Student: The target is a DUF6894 domain-containing protein from Methylobacteriaceae, possibly just one domain of it, with this sequence: MARYFFDIHDGADLRDEVGREIGDPLALRREALRVMTALMAAEAEDSQDSTLVLTVRNETGDGVMTIRLVCQIDDR

The starting design is a nanobody: EVQLVESGGGLVQPGRSLTLSCAASGFTFDPDLIGWYRQAPGKQRELVAAIVVEPILYADSVKGRFTISRDNAKNSIYLQMNSLRPEDTALYYCAANEEGSGPMYWGQGTQVTVSS

Modelled complex:
Amino acid sequence: MARYFFDIHDGADLRDEVGREIGDPLALRREALRVMTALMAAEAEDSQDSTLVLTVRNETGDGVMTIRLVCQIDDR
Amino acid sequence: EVQLVESGGGLVQPGRSLTLSCAASGFTFDPDLIGWYRQAPGKQRELVAAIVVEPILYADSVKGRFTISRDNAKNSIYLQMNSLRPEDTALYYCAANEEGSGPMYWGQGTQVTVSS
Repeated sequence: MARYFFDIHDGADLRDEVGREIGDPLALRREALRVMTALMAAEAEDSQDSTLVLTVRNETGDGVMTIRLVCQIDDR
Repeated sequence: EVQLVESGGGLVQPGRSLTLSCAASGFTFDPDLIGWYRQAPGKQRELVAAIVVEPILYADSVKGRFTISRDNAKNSIYLQMNSLRPEDTALYYCAANEEGSGPMYWGQGTQVTVSS
């Protein structure tokens, strides 16, 4: 088990100050993707272009994963 | 039917505290996102504090002043707001989505006004 922190940028900074114990790399990836999809569902309510960036940090502050979700709407 | 009902808003002086409550019904109390957004007049709605899957996220503007908490037995979440500032004035919404990236559900909002 290791402790990870999930920080989000959606135009503003959202900080995870507490972190959570996660037991393996697959569980870490699944949780990170679930967090990003939940936040993107909220962004979709505004029907606007959006970019979400998740940075996963370990206890020493090193970034161990970055996920970027981009929604770009082109009305033609 | 999913329902979210906020309460606890009001007019307070700068530096004071308020606690907002949100009662949820109509779904299991294990959403992928549940938390608080706010919207000031003429501004975009912004996330204030939320439990997203398991991480607890706070906007930098409220870090150290606001605390979200959850009571599963009462199907409720709370926002403790300390050291309130005039820029915290907004309509505060409780919001949630169900697991699997279902639709967002929004309460009707509770007004918080911080003014001398």

How does it sit on the target?

Tutor: Every structure and binding change here is computed, with nothing measured at the bench. Residues are numbered sequentially along each chain, without an antibody scheme.

The nanobody spans two surfaces. On the target's helical face, binder L33, V52 and V53 cover the patch formed by R34, V35, A38 and L39. Binder D32 and R45 form salt bridges with target R34 and D46, respectively, and CDR3 also meets this face. Along the target's strands and loops, CDR2 reaches F6, R15, D16 and R20, while framework L47 rests on target L14 and framework K63 pairs with target E17.

Student: Each trial alters the running best, which for now is the starting design. What does N97V in CDR3 do?

Tutor: It is predicted to be tolerated, with no real gain, so it is not kept. N97 hydrogen-bonds to the backbone of target A38. Valine's side chain cannot, and touches target A41 instead, apparently an even trade.

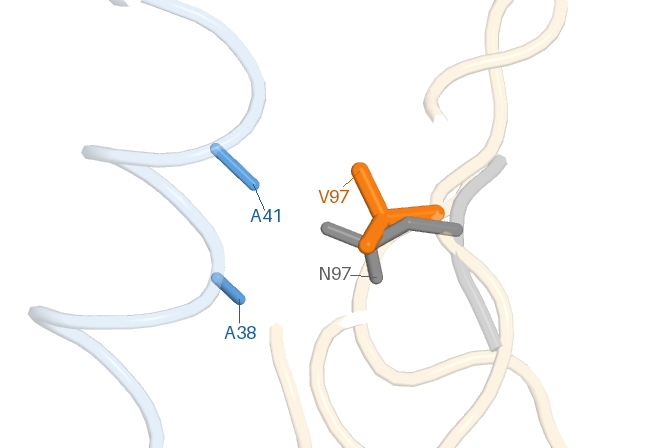
N97V near target A38 and A41, with the old side chain gray, the new one orange and target residues blue. Here and below, any dashes link polar atoms that lie close in one sampled model; the discussion ignores those that don't recur across predictions.

Student: What about Y58R in CDR2?

Tutor: That is predicted to weaken binding. Y58 makes a backbone-to-backbone hydrogen bond with target R15, whereas the arginine variant cannot be placed reliably. Putting a positive charge near a target arginine may be unfavorable.

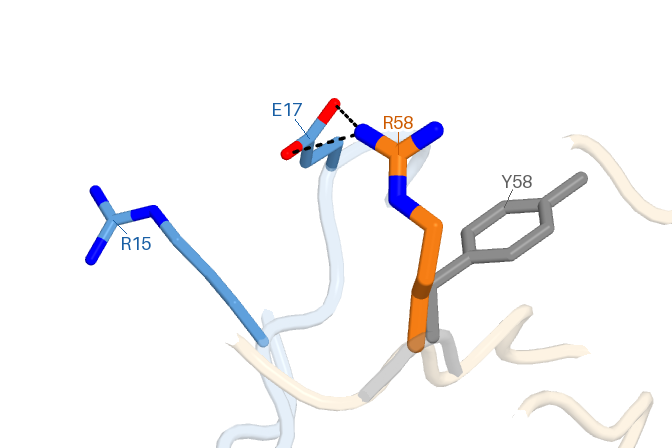
Y58R with target R15 and E17.

Student: And Y58L at the same position?

Tutor: It comes out level in the prediction and is set aside. The backbone bond to target R15 survives without the aromatic ring. Binder L57 and D60 gain contacts with target L14 and D13, respectively, while binder P55 loses target R20.

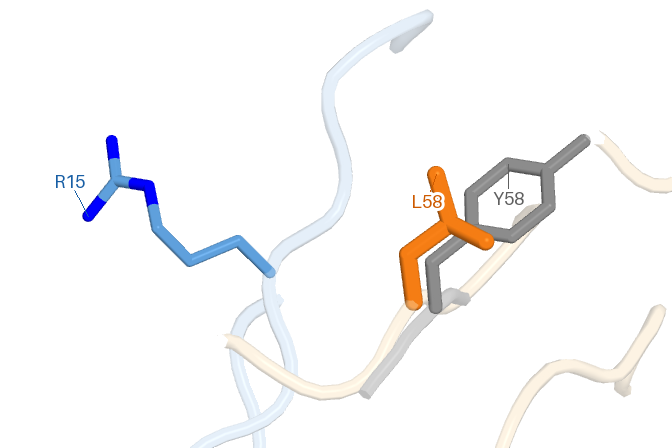
Y58L beside target R15.

Student: How does E54L in CDR2 fare?

Tutor: It underperforms in silico. E54 lies against target R20 and forms a salt bridge with it, though it also sits near the like-charged target E31. With leucine, the binding arrangement becomes uncertain. Losing the attraction may cost more than removing the repulsion saves.

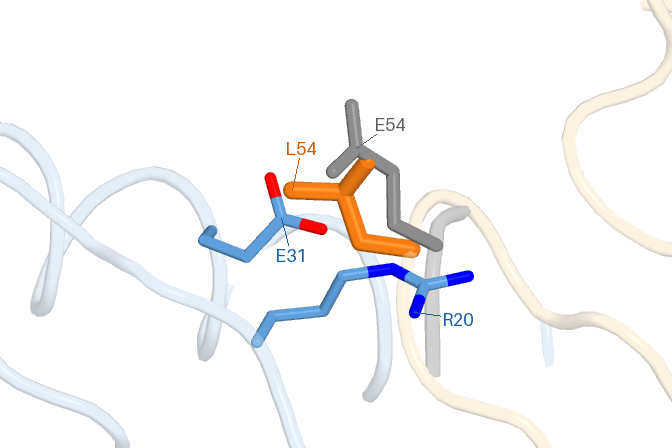
E54L with target R20 and E31.

Student: What happens with Y58F?

Tutor: Predicted binding is about the same, so the starting design stays. Phenylalanine preserves the backbone bond to target R15, and binder D60 gains packing against target D13. The tyrosine hydroxyl seems dispensable.

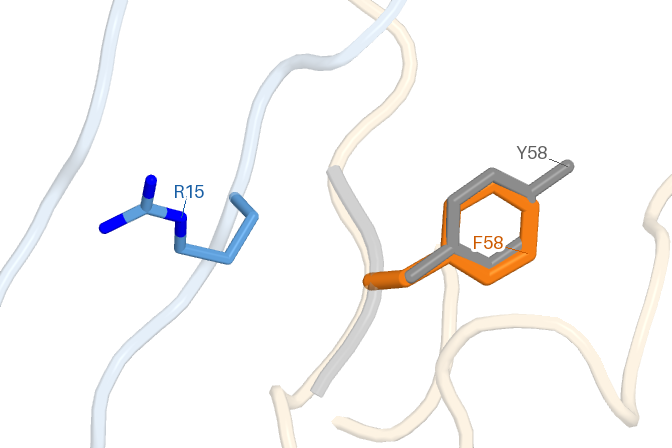
Y58F next to target R15.

Student: What about P55F, also in CDR2?

Tutor: This replacement is predicted to be tolerated, but brings no advantage and is dropped. Proline touches target F6, R20 and V35, and phenylalanine keeps these while adding G19. Other contacts appear too, including binder Y37 with target A42. There seems to be room for a large ring, but extra contacts need not mean a better design.

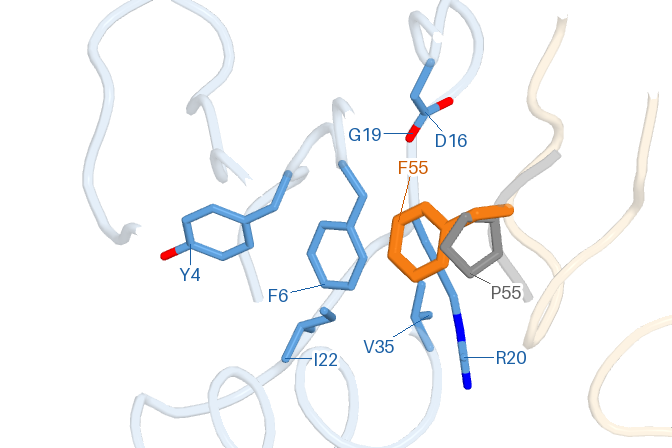
P55F among target F6, D16, G19, R20 and V35.

Student: And V52L in the same loop?

Tutor: It performs about equally in silico and is not adopted. Valine touches target V35 and L39, while leucine touches only V35. Binder V53 moves from target R34 and V35 to R20, and binder E54 loses its salt bridge. New framework contacts, Y37 with target A42 and Q44 with target Q48, may offset those losses.

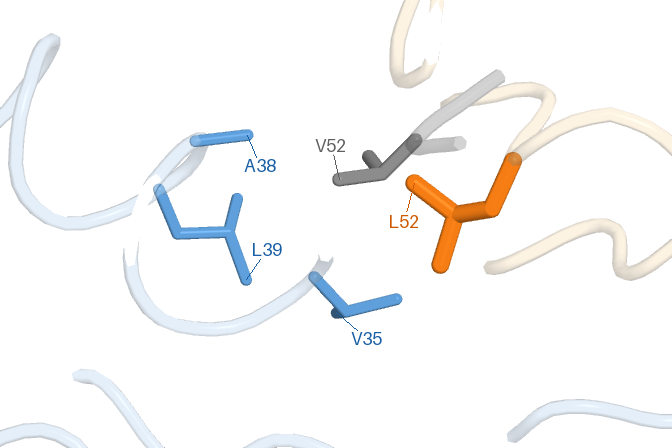
V52L with target V35, A38 and L39.

Student: What does V52Y do?

Tutor: It is expected to be a much weaker binder. Valine fits against target V35 and L39, but the tyrosine variant has no dependable placement. A bulky, rigid ring with a polar tip is probably too much for this hydrophobic spot on the helix.

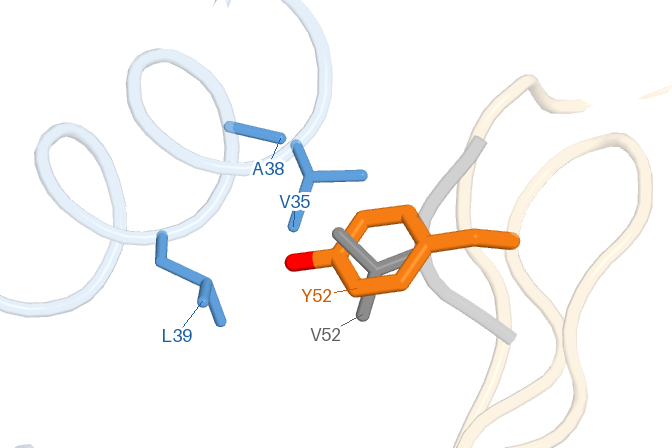
V52Y near target V35, A38 and L39.

Student: How about M104W in CDR3?

Tutor: M104W is predicted to strengthen binding and gives the new running best. Methionine touches target A42 and E45. Tryptophan lies across target A38, L39, A41 and A42 and hydrogen-bonds to the A38 backbone. Small alanines plausibly leave a shallow surface for the flat ring, with the backbone accessible to its NH group.

Elsewhere, binder V52 loses target L39, and binder V53 leaves the helix for target R20. Binder Q44 bonds to target Q48, and binder P55 gains target D16.

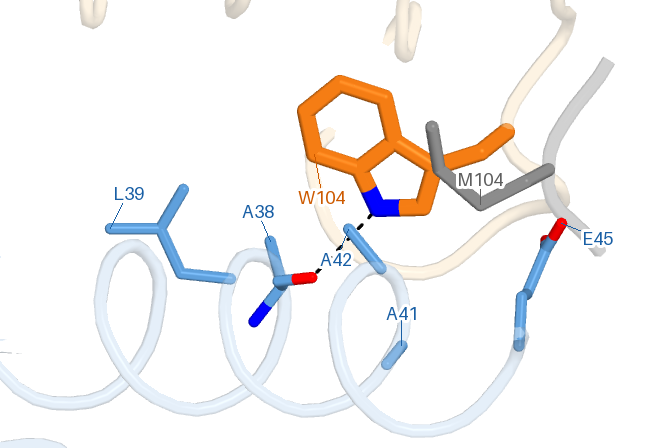
M104W with target A38, L39, A41, A42 and E45.

Student: With W104 in place, what does I56V in CDR2 do?

Tutor: It comes out ahead in the prediction and is carried forward with M104W. Both side chains touch target V18, but V56 also makes a backbone hydrogen bond to target D16. Trimming one carbon may let the chains settle closer while preserving the hydrophobic contact.

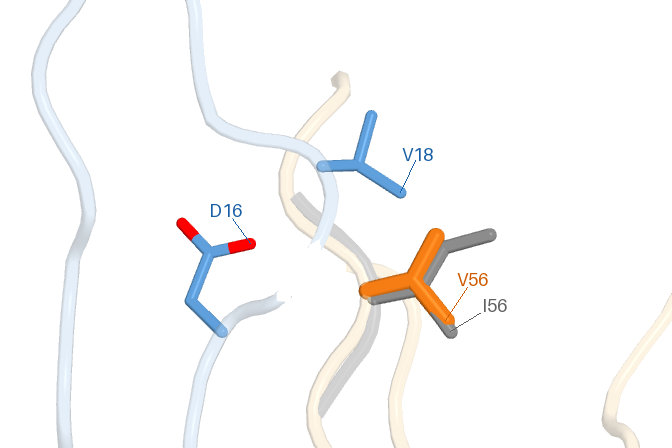
I56V beside target D16 and V18.

Student: What about G102V in CDR3?

Tutor: That is predicted to be severely damaging. G102 has no consistent target contact, and the variant cannot be positioned with confidence, so contacts do not explain the loss. Glycine may permit a loop shape that branched valine resists.

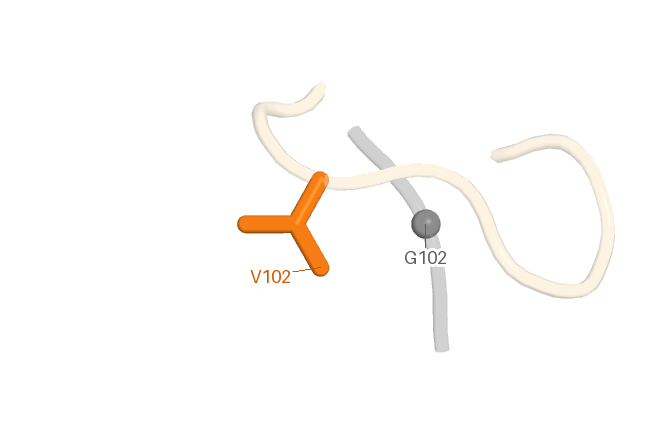
G102V, with the variant laid onto the earlier design's pose.

Student: How does Y58Q compare with the running best?

Tutor: It comes out far behind in the prediction. Position 58 lies beside target R15, and with glutamine no reliable complex emerges. Glutamine is neutral, so charge repulsion cannot be the whole story here. Since leucine and phenylalanine are tolerated in the starting design, hydrophobic bulk may be what supports this stretch of the binder.

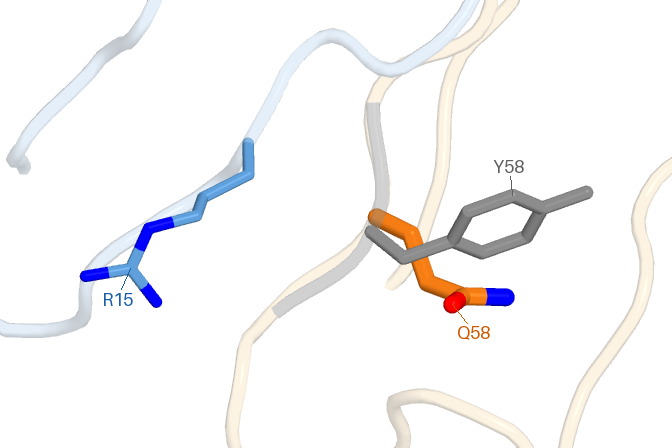
Y58Q near target R15.

Student: And P103E in CDR3?

Tutor: It underperforms badly in silico. Neither residue contacts the target steadily, but binder W104 loses target L39, and binder E99 trades its backbone hydrogen bond to target R34 for simple packing. Proline's rigidity may hold the loop so that these neighbors engage the helix.

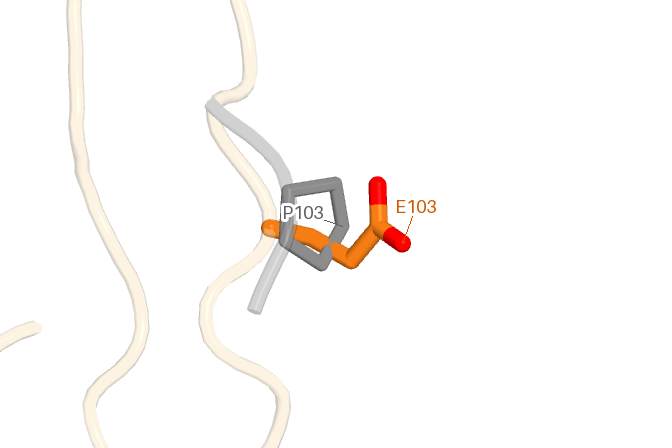
P103E, with no target residue close enough to draw.

Student: What happens with P55T?

Tutor: Binding is predicted to weaken sharply. In the running best, proline touches target F6, D16 and R20, and threonine retains only D16. Binder V56 also loses target V18, and gains such as the restored salt bridge from binder E54 to target R20 do not compensate. Given the tolerance for phenylalanine, the site seems to favor a nonpolar surface that reaches target F6.

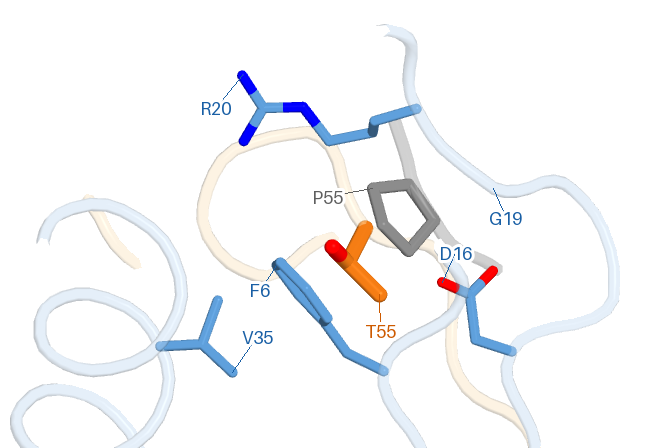
P55T among target F6, D16, G19, R20 and V35.

Student: What does E99A in CDR3 do?

Tutor: This variant is expected to be a far weaker binder. The backbone hydrogen bond to target R34 disappears, leaving alanine only grazing that residue, and binder W104 loses target L39. Glutamate may help position the loop, perhaps through attraction to the arginine.

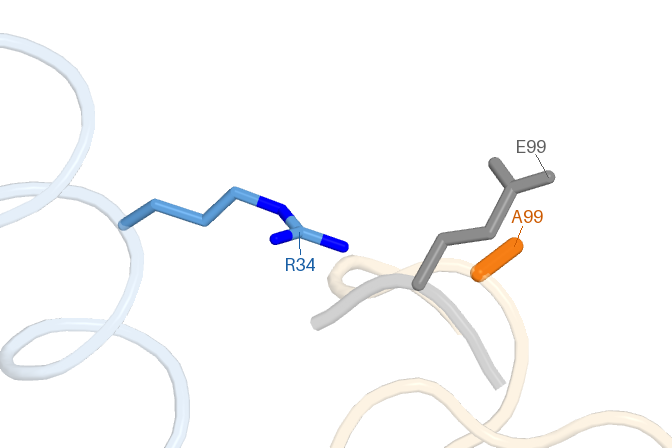
E99A beside target R34.

Student: What about V52L on the design that now carries I56V/M104W?

Tutor: Here it is predicted to be advantageous, and it joins the running best. Valine in this design touches only target V35, and leucine switches to L39, which binder W104 also contacts. A close approach between the like charges of binder K63 and target R15 disappears as well. The same replacement is neutral in the starting design, so its value seems to depend on I56V, M104W or both.

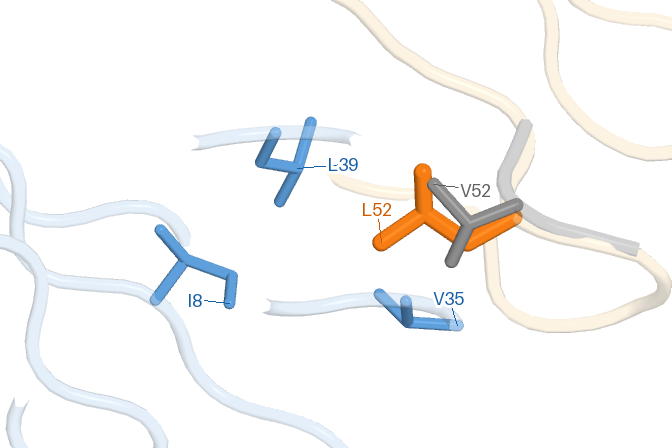
V52L with target I8, V35 and L39.

Student: How does W104G fare?

Tutor: It is predicted to be highly damaging. Glycine removes the ring covering target A38, L39, A41 and A42, along with its hydrogen bond, and the modelled complex becomes unreliable. That supports reading tryptophan as an anchor, though added loop flexibility could also contribute.

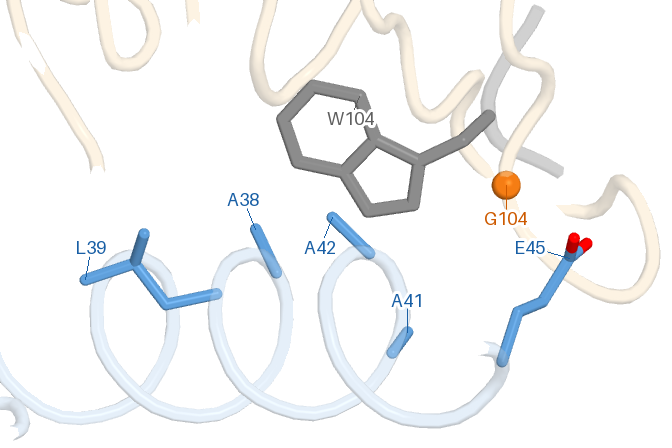
W104G with target A38, L39, A41, A42 and E45.

Student: And Y58R on the present running best?

Tutor: It falls far behind in the prediction. Y58 now only brushes target D13, L14 and R15, yet arginine again leaves the placement uncertain. Such light contacts do not explain the loss, which fits the idea of a hydrophobic residue supporting the binder's own shape.

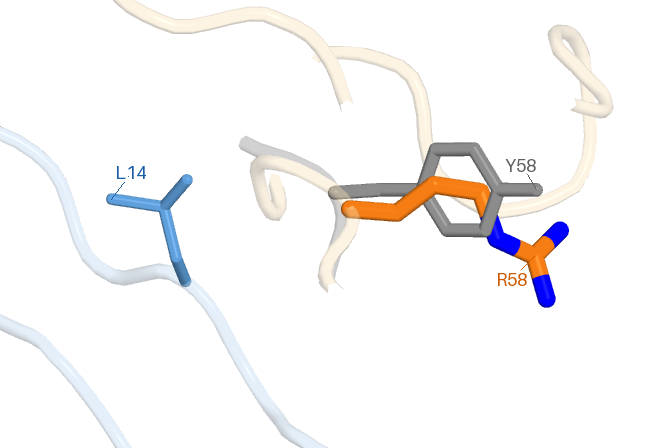
Y58R near target L14.

Student: What does P55T do with L52 present?

Tutor: It again underperforms by a wide margin in silico. Proline touches target F6, D16, G19 and R20, whereas threonine keeps only D16. Binder V56 once more loses target V18, suggesting that position 55 also helps seat its neighbor.

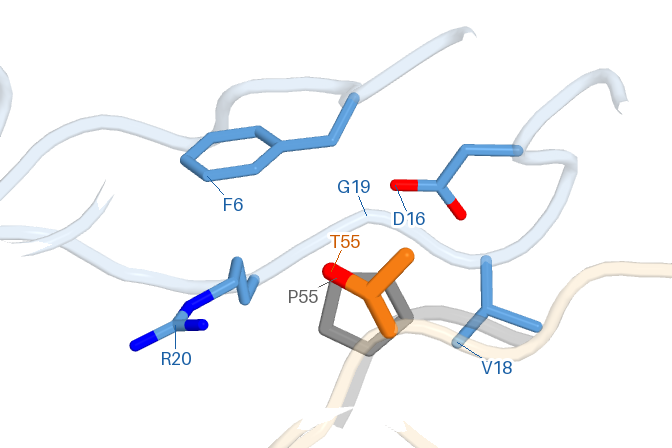
P55T among target F6, D16, V18, G19 and R20.

Student: Which design is best overall?

Tutor: The one carrying V52L/I56V/M104W. It is expected to be a much stronger binder than the starting design, and its interface is predicted with confidence. Its sequence is: EVQLVESGGGLVQPGRSLTLSCAASGFTFDPDLIGWYRQAPGKQRELVAAILVEPVLYADSVKGRFTISRDNAKNSIYLQMNSLRPEDTALYYCAANEEGSGPWYWGQGTQVTVSS

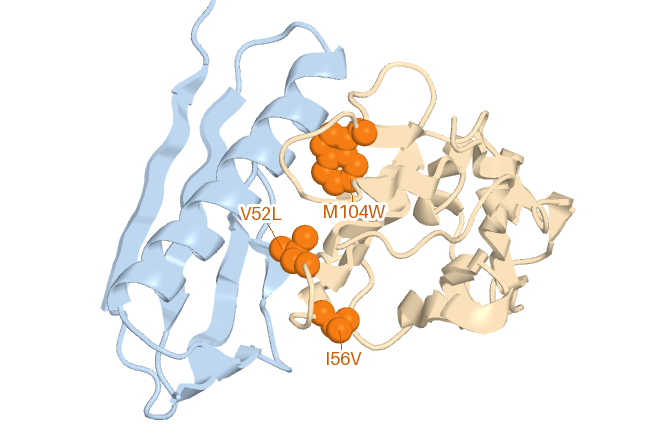
The whole final complex, with the target pale blue, the binder pale orange and the V52L/I56V/M104W side chains as orange spheres.

Student: So what does this target want from a binder?

Tutor: On the helical face, the predictions favor tryptophan at binder position 104, covering the alanine-rich patch and bonding to the backbone of target A38. With W104 and V56 present, they favor a medium aliphatic side chain at 52, with leucine reaching target L39. Acidic binder residues D32 and E99 engage target R34.

Along the strands and loops, they favor a nonpolar ring at binder 55 against target F6, a compact valine at 56 against target V18, and glutamate over leucine at 54 beside target R20. Binder L47, L57 and A59 surround target L14, while binder D60 bonds backbone to backbone with target D13 and binder K63 pairs with target E17, though no trial tests these directly.

The predictions argue against tyrosine at binder 52, threonine at 55, arginine or glutamine in place of a hydrophobic residue at 58, and stripping the side chains at 99 or 104. They also favor keeping binder G102 and P103, which make no steady target contact but probably shape the loop that presents W104.